Substitutions in an antibody Fv modelled against a bacterial RNase H type-1 domain-containing protein

An arginine projected from a helix at the modelled binding site on the target, a bacterial RNase H type-1 domain-containing protein. Around it lay lysines, small polar residues and exposed nonpolar side chains.

Target sequence: MEKKAVKLFSDGACRGNPGPGGAGAVITDKADNILWEGKEYLGHCTNNIAEYKALILGLKGALAQEFNQLDVYLDSELLANQINGSYKVKNENLKILMQEVRGLLSSFQSVHVKHVLRCHNAQADKLANLAIDEHKG

Starting Fv: VH: QVQLVQSGAEVKKPGASVKVSCKASGYTFTDHYIHWVRQAPGQGLEWVGWIDPEDGGTFYAQKFRGRVTMTRDTSISTAYMELSRLRSDDTAVYYCARPEKTIFPIRWPYWGRGTLVTVSS VL: QAVLTQPPSVSGAPGQRVTISCTGSSSNIGYGLNVHWYQQLPGTAPKLLIYGNSNRASGVPDRFSGSKSGTSASLAITGLQAEDEADYYCQSPDTSLVAWVFGGGTQLTVL

The two are predicted to dock like this:
């Protein structure tokens, strides 16, 4: 039985590159009603690592909510293009994260990944920064 | 028709290396990853890793890092897996497999017939 | 040690129903990741049987079916036939190992 597609927004934040990092992810229906939110403090990381880990957080959230059709919105052009196969992943740490992403994506019926402007990813960005702020105290 | 034709059986001594080939036909070789999976006698399947024939990029399972090298030759549509410093417990049938064409391959419908590698003194 | 646990063997008479279990953990099946099944006849390569938990691969009879619940998956074969005698393997991604993992295999004997 085909389930309705949902939107997944994710964003990583990093205070310094490298520095303290946070992950944020939001899942909405097509009418933009929020169905799920998540955030995670990442410890010391780079911007690119934070972006990958934020996507992983969102994909895990989508699996936990049993969604199987995703429209994924990222404000990282590098990550979107690496997932779509337009750019190759050469960094060894990012290769490990990409393999995890591939494993998670293999359990969805359909996934479409789109690059969006940062202003259209504000909810995920807020969650990522909140994860850092709440850790500090 | 998609076909994966593998090289013949090999007998090696401990400490040697072996290079197994997998020649692909019936599709555009650079469009699909090639996975390698092995099966020791009387044992289950064990994933070794993959190669992207387009750029030669690889990812190896942790157990094999440092001993396995995957390469390809796009002019003859052939992938290779080389395993070095062989031990007797590397005795296995080594399979190549090709997933369906997607950036998120969810199934592996095409397998080679396997290459038996025997490591004995 | 196989990451996914299967019974080493199962048996059934022709025409009967058998099931083969595949038990994982919270890093694979238990996290909601898909399970795939392969049939391996003696001396041959594995053949894809079921993908995405319950979808039959092309040419697979509808007497083969798959399901998943919690940390486990199950392959069911109804109307058991002599040609079903084979080894069966489950497969899933694993988020902790960052790898594709297989079950240890189940030898099906048709009595």
């Amino acid at each position: 039985m085909e389930k309705k597609a949902v939107k997944l927004f994710s964003d990583g934040a990093c205070r310094g590159n490298p520095g303290p990092g946070g992950a944020g992810a939001v899942i909405t229906d097509k009418a933009d009603n929020i169905l799920w939110e998540g955030k995670e403090y990442l410890g010391h990381c780079t911007n690119n690592i934070a972006e990958y880990k934020a996507l992983i957080l969102g994909l895990k959230g989508a699996l936990a909510q049993e969604f199987n059709q995703l429209d994924v919105y990222l404000d990282s052009e590098l990550l979107a293009n690496q997932i779509n196969g337009s750019y190759k992943v050469k960094n060894e740490n990012l290769k490990i994260l990409m393999q995890e992403v591939r494993g998670l994506l293999s359990s969805f019926q359909s996934v479409h990944v789109k690059h969006v402007l940062r202003c259209h990813n504000a909810q995920a960005d807020k969650l990522a920064n909140l994860a850092i702020d709440e850790h500090k105290g | 028709q998609v076909q994966l034709v593998q090289s013949g059986a090999e007998v090696k001594k401990p400490g040697a290396s072996v290079k197994v080939s997998c020649k692909a036909s019936g599709y555009t070789f650079t469009d699909h990853y090639i996975h390698w999976v092995r099966q020791a006698p009387g044992q289950g399947l064990e994933w070794v890793g993959w190669i992207d024939p387009e750029d030669g990029g690889t990812f190896y399972a942790q157990k094999f890092r440092g001993r396995v090298t995957m390469t390809r030759d796009t002019s003859i549509s052939t992938a290779y897996m080389e395993l070095s410093r062989l031990r007797s417990d590397d005795t296995a049938v080594y399979y190549c497999a090709r997933p369906e064409k997607t950036i998120f391959p969810i199934r592996w419908p095409y397998w080679g017939r396997g290459t038996l590698v025997t490591v004995s003194s | 040690q196989a990451v996914l646990t299967q019974p080493p063997s199962v048996s059934g008479a022709p025409g009967q129903r058998v099931t083969i279990s595949c038990t994982g953990s919270s890093s694979n099946i238990g996290y909601g990741l898909n399970v795939h099944w392969y049939q391996q006849l003696p001396g041959t390569a594995p053949k894809l049987l079921i993908y995405g938990n319950s979808n039959r691969a092309s040419g697979v009879p509808d007497r083969f079916s798959g399901s998943k619940s919690g940390t486990s998956a199950s392959l069911a074969i109804t109307g058991l036939q002599a040609e079903d005698e084979a080894d069966y393997y489950c497969q899933s991604p694993d988020t902790s190992l960052v790898a594709w993992v297989f079950g240890g295999g189940t030898q099906l004997t048709v009595l």

All structures and binding effects were computed, and experiments would be needed to confirm them. Numbering is sequential along each chain. Binder residues carry the label VH or VL, and unlabelled residues belong to the target. Each trial was built on and compared with the template, the best design up to that point.

In trial 1, VH Phe104 to Tyr with VL Tyr31 to Trp impaired predicted binding. In the template, VH Phe104 lay against target Ile83, Leu105 and Val111, and VL Tyr31 against Lys60 and Leu63. The variant could not be placed reliably, and the effects of the two larger side chains could not be separated.

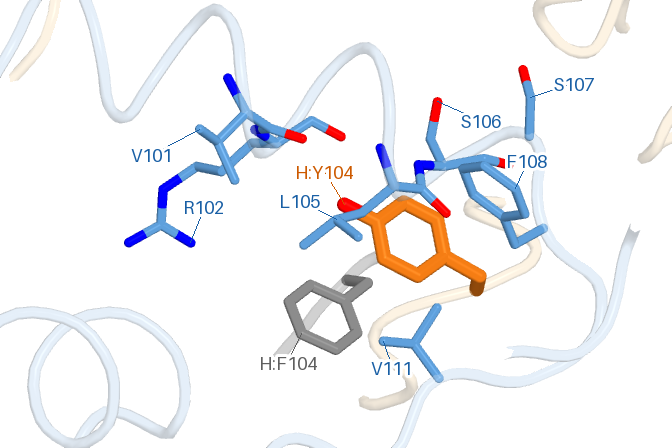
VH Phe104 to Tyr overlaid on the template pose, with the old side chain gray, the new one orange and target residues, including Leu105 and Val111, blue. Dashes in these pictures mark polar contacts in a single prediction; the description keeps to bonds found in a majority of the models.

In trial 2, VH Tyr33 to Val loosened the modelled grip. The tyrosine had rested on target Arg102 and hydrogen bonded to it. No dependable pose emerged, but a short valine without a hydroxyl presumably could not reproduce that pairing.

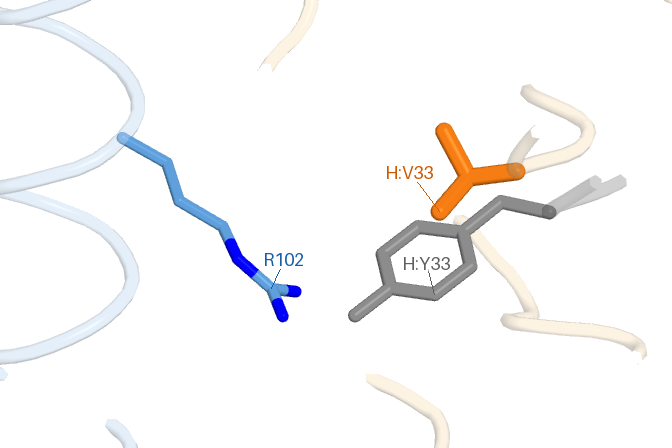
VH Tyr33 to Val beside target Arg102.

With VH Phe104 to Tyr alone, in trial 3, the Fv was predicted to bind worse. Its pose was uncertain, but the only addition was a hydroxyl, which may have been poorly accommodated among the nonpolar target residues Ile83, Leu105 and Val111.

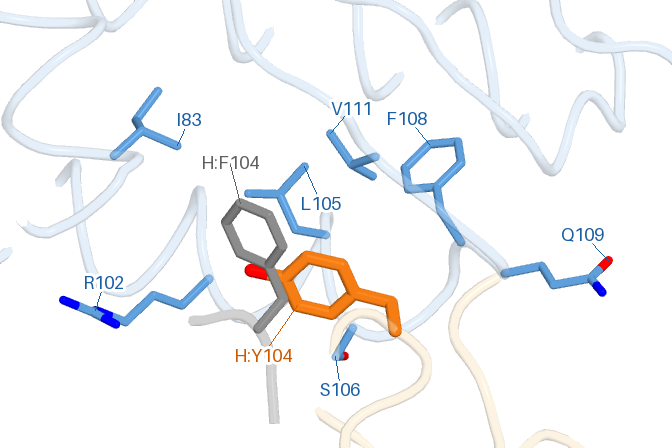
VH Phe104 to Tyr, overlaid on the template pose near target Ile83, Leu105 and Val111.

For trial 4, VH Tyr33 to Phe with VH Phe59 to Leu, the computed result was weaker binding. The first substitution removed the hydroxyl available to target Arg102, and the second removed a ring that had covered Lys95, Ile96 and Gln99. Either loss could have mattered, and the new contacts remained unresolved.

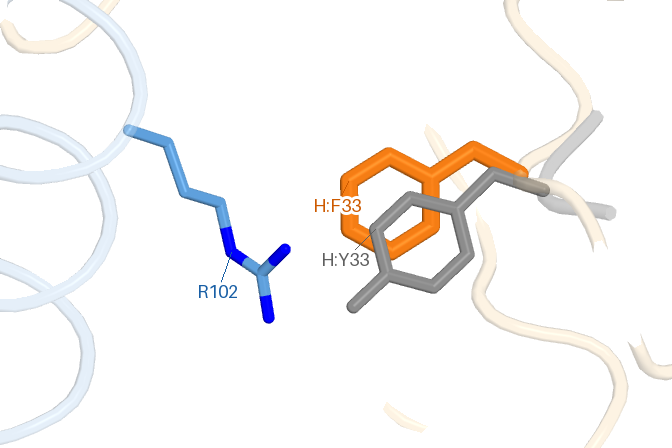
VH Tyr33 to Phe, overlaid on the template pose beside target Arg102.

In trial 5, VL Leu33 to Asn with VL Val98 to Met impaired expected binding. The leucine had touched target Leu104, and the valine Ile96, Gln99 and Glu100. A polar amide against leucine or crowding by the longer methionine was plausible, though no reliable pose supported either explanation.

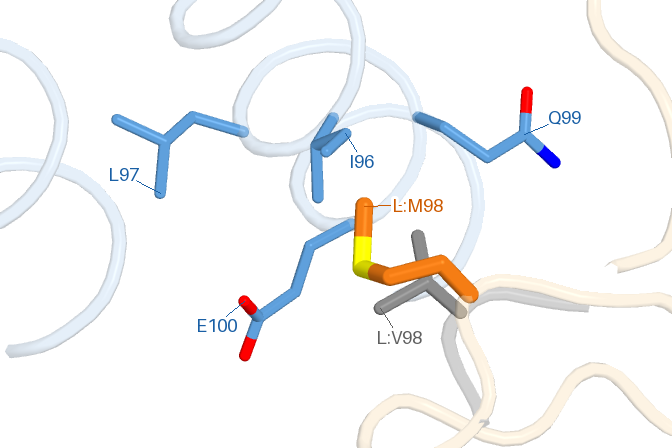
VL Val98 to Met, overlaid on the template pose near target Ile96, Gln99 and Glu100.

Trial 6 combined VH Asp52 to Ser with VL Val98 to Met, and the predicted grip loosened. Neutral serine could not keep the aspartate's salt bridge to target Lys88. The variant's placement was uncertain, and the methionine's share of the loss was again unknown.

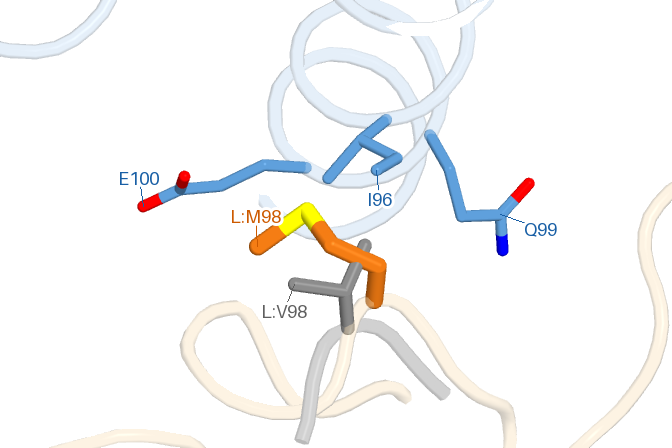
VL Val98 to Met on the template pose, with target Ile96, Gln99 and Glu100.

With VH Ile103 to Tyr and VL Thr95 to Gly, in trial 7, the Fv was expected to bind worse. The isoleucine had only grazed target Ile83 and Asn84, whereas the threonine had rested on Leu104. Without a trustworthy pose, added bulk at one site could not be distinguished from lost packing at the other.

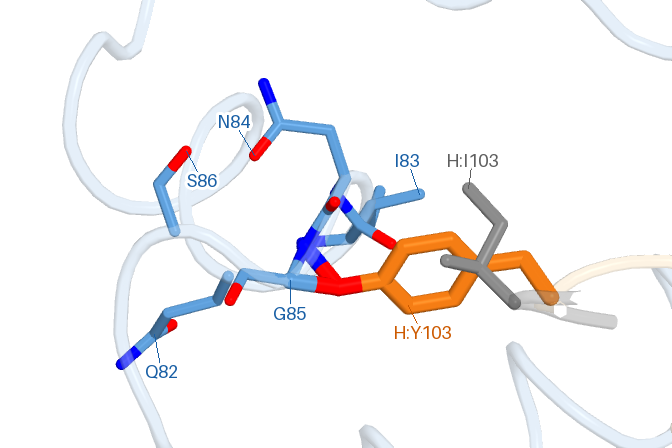
VH Ile103 to Tyr near target Ile83 and Asn84.

For trial 8, VH Phe104 to Ile with VL Pro93 to His, computed binding deteriorated. Isoleucine remained nonpolar but lacked the flat ring that had met target Leu105 and Val111, while histidine replaced a compact contact on Gly103 with a polar ring. The variant had no well-defined pose to implicate either.

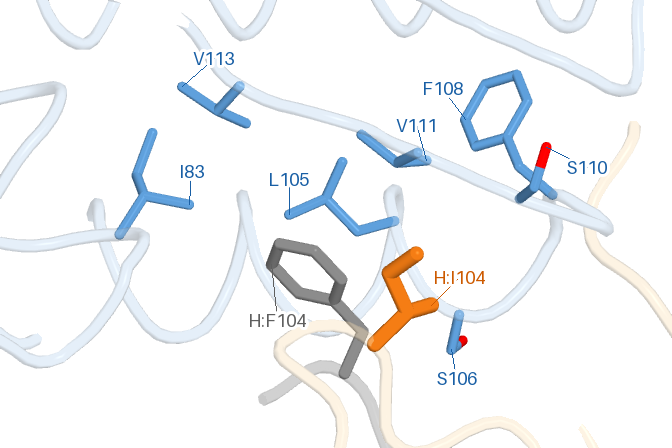
VH Phe104 to Ile among target Ile83, Leu105 and Val111.

In trial 9, VL Tyr31 to Glu impaired predicted binding. The tyrosine had contacted target Lys60 and Leu63. Glutamate could in principle have paired with the lysine, but its position was not established, and the contacts did not settle the cause. The starting Fv remained the template.

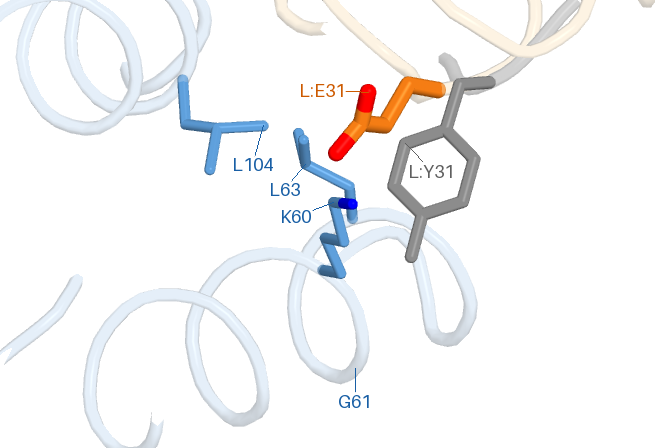
VL Tyr31 to Glu, overlaid on the template pose near target Lys60 and Leu63.

Trial 10 combined VH Gly57 to Asp with VH Ile106 to Tyr, and the modelled grip tightened greatly. Where glycine had made no steady contact, VH Asp57 formed a salt bridge with target Lys95. VH Tyr106 lay against Ser106, as the isoleucine had. Nearby, the salt bridge from VH Glu54 to Lys88 gave way to one from VH Asp55. VH Ile103 settled on Leu105, VH Phe104 left Ile83 and reached Gln109, and VH Tyr33 lost its packing on Arg102. The new charge pair was a plausible contributor, but neither substitution was tested alone. Both were carried forward.

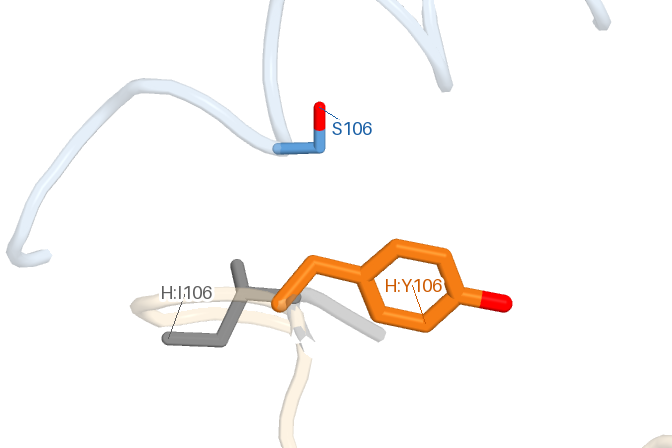
VH Ile106 to Tyr beside target Ser106.

With VH Ile103 to Val and VL Thr95 to Lys, in trial 11, the Fv was predicted to bind far worse. In the new template, the isoleucine touched target Leu105 and the threonine sat among Lys60, Glu100 and Leu104. A long, positive side chain might have been crowded there or repelled by Lys60, although the pose was unresolved and the valine could also have contributed.

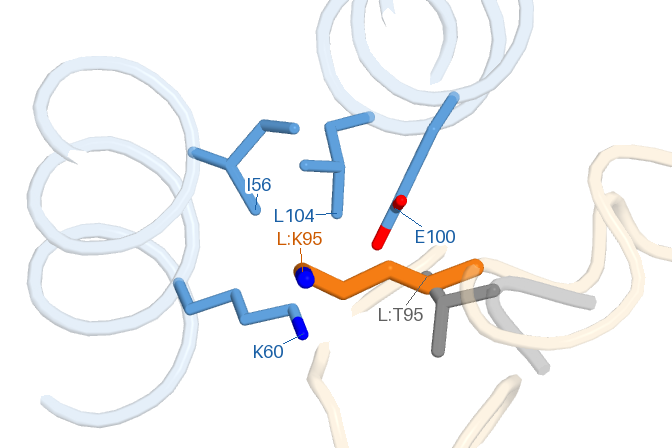
VL Thr95 to Lys, overlaid on the template pose near target Lys60, Glu100 and Leu104.

For trial 12, VH Phe104 to Trp with VL Asn34 to Tyr, the computed result was weaker binding. Tryptophan kept target Ser110 and Val111 and gained Leu105, but gave up Phe108 and Gln109, while VH Ile103 lost Leu105. VL Tyr34 preserved the packing and backbone hydrogen bond at Ser107, which VL Leu33 now also touched. The rearrangement suggested an awkward fit for the larger ring, without isolating it as the cause.

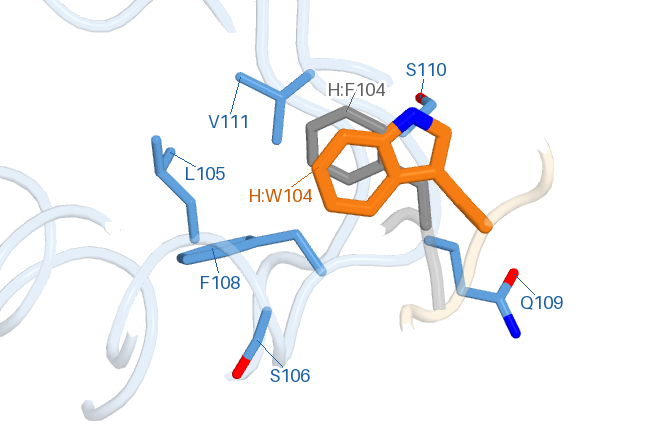
VH Phe104 to Trp near target Leu105, Ser110 and Val111.

In trial 13, VL Pro93 to Phe improved predicted binding. Proline had touched only target Gly103, whereas phenylalanine also reached Glu100. Glycine leaves the surface of a helix open, and the broad ring probably covered that space more fully. This variant became the template.

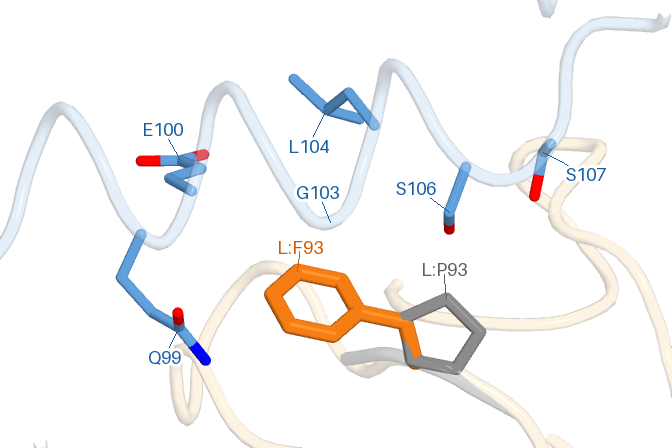
VL Pro93 to Phe beside target Glu100 and Gly103.

Trial 14 combined VL Tyr31 to Trp with VL Val98 to Tyr, and the modelled grip loosened sharply. Tryptophan still met target Lys60. VL Tyr98 retained Ile96 and Glu100 and exchanged packing on Gln99 for a backbone hydrogen bond. Elsewhere, VH Phe104 lost Gln109 and Ser110, so the added bulk may have shifted the Fv, but the local contacts did not explain so large a decline.

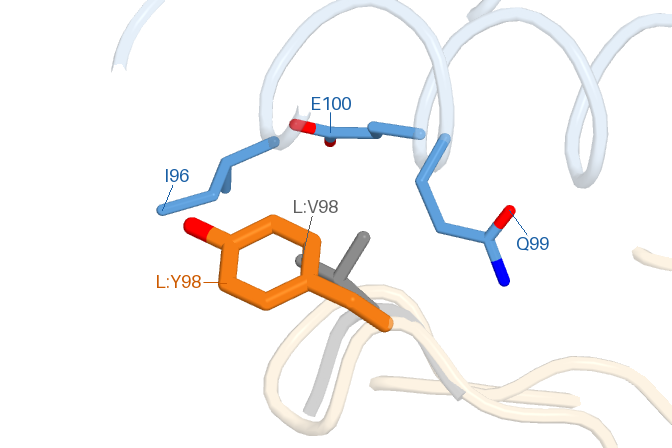
VL Val98 to Tyr near target Ile96, Gln99 and Glu100.

With VH Phe59 to Gln and VL Val98 to Tyr, in trial 15, the Fv was expected to bind far worse. Both original side chains had pressed on target Ile96 and Gln99, and the variant could not be positioned with confidence. VL Tyr98 had now accompanied two large losses, which cast suspicion on it without proving it responsible.

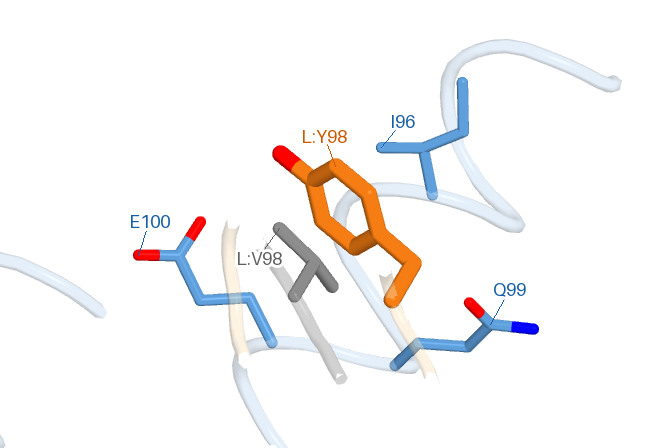
VL Val98 to Tyr with target Ile96, Gln99 and Glu100.

For trial 16, VH Ile103 to Asn with VL Tyr31 to Gly, computed binding improved. The isoleucine's contact with target Leu105 and the tyrosine's with Lys60 disappeared. The asparagine merely brushed Ser110, and the glycine Leu63 and Ala64. These lighter contacts did not account for the gain, which could not be assigned to either substitution. Both entered the template.

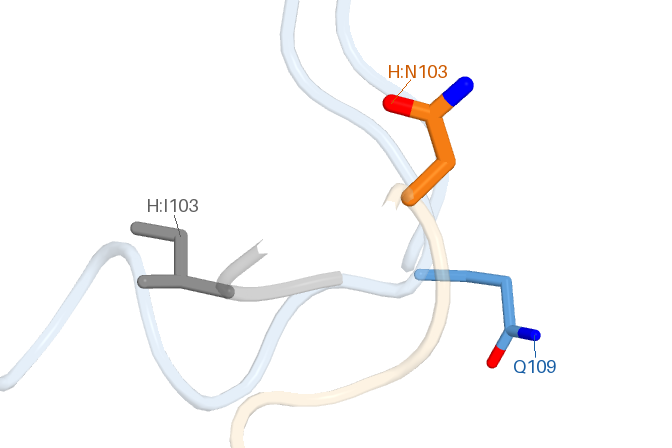
VH Ile103 to Asn near target Gln109, with the earlier binder overlaid on the new pose.

In trial 17, VL Phe93 to Leu severely impaired predicted binding. The ring had spanned target Gln99, Glu100 and Gly103, and the leucine variant yielded no reliable pose. Since phenylalanine outperformed both proline and leucine, the site appeared to favor a broad, flat surface over nonpolar character alone.

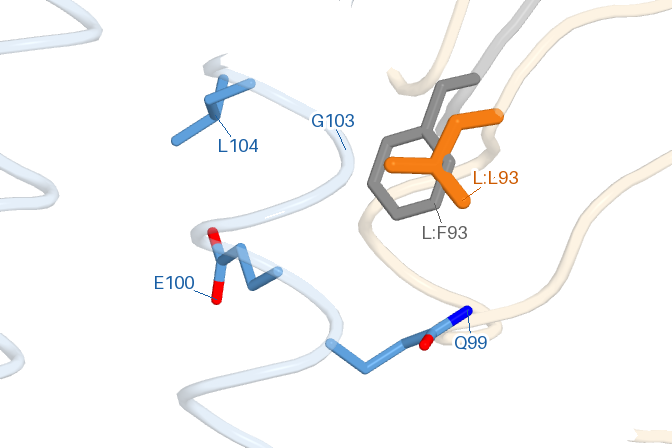
VL Phe93 to Leu near target Gln99, Glu100 and Gly103.

The trial 16 variant was the best overall, with a confidently modelled interface and far better predicted binding than the start. It carried VH Gly57 to Asp, VH Ile103 to Asn, VH Ile106 to Tyr, VL Tyr31 to Gly and VL Pro93 to Phe.

Final Fv: VH: QVQLVQSGAEVKKPGASVKVSCKASGYTFTDHYIHWVRQAPGQGLEWVGWIDPEDGDTFYAQKFRGRVTMTRDTSISTAYMELSRLRSDDTAVYYCARPEKTNFPYRWPYWGRGTLVTVSS VL: QAVLTQPPSVSGAPGQRVTISCTGSSSNIGGGLNVHWYQQLPGTAPKLLIYGNSNRASGVPDRFSGSKSGTSASLAITGLQAEDEADYYCQSFDTSLVAWVFGGGTQLTVL

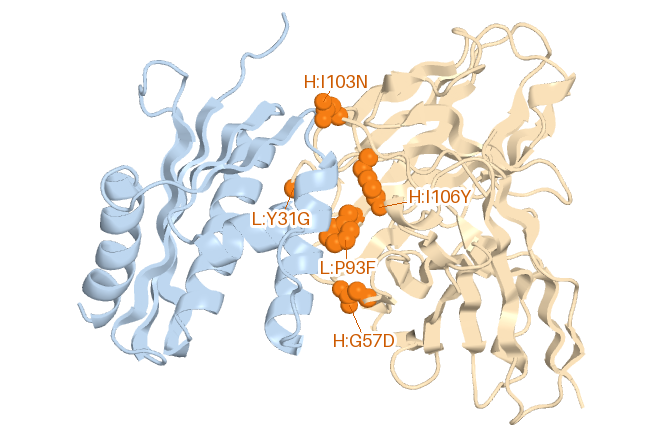
The final complex, with the target pale blue, the binder pale orange and side chains that differ from the start as orange spheres.

The predictions favored a binder that covered the target helix from Lys95 to Ser107. Single substitutions gave the clearest preferences: an aromatic ring, VL Phe93, over Gly103, and VH Tyr33 hydrogen bonding to Arg102. VH Trp50 lay on that arginine and hydrogen bonded to Gln99, while nonpolar VH Phe59 and VL Val98 covered Ile96 and Gln99. VL Leu33 and the compact VL Thr95 met Leu104, aromatic VH Tyr106 and VL Trp100 met Ser106, and VL Asn34 made a backbone hydrogen bond with Ser107. Acidic side chains faced the lysines, with VH Asp57 pairing with Lys95 and VH Asp55 touching Lys88.

The predictions disfavored valine in place of VH Tyr33, leucine in place of VL Phe93 and glutamate at VL position 31. They also favored retaining VH Phe104, particularly over tyrosine, although it was not among the final design's main contacts. On the weaker evidence of paired substitutions, they argued against larger side chains in place of VL Thr95 and VL Val98, and allowed light contact at VH position 103 and VL position 31.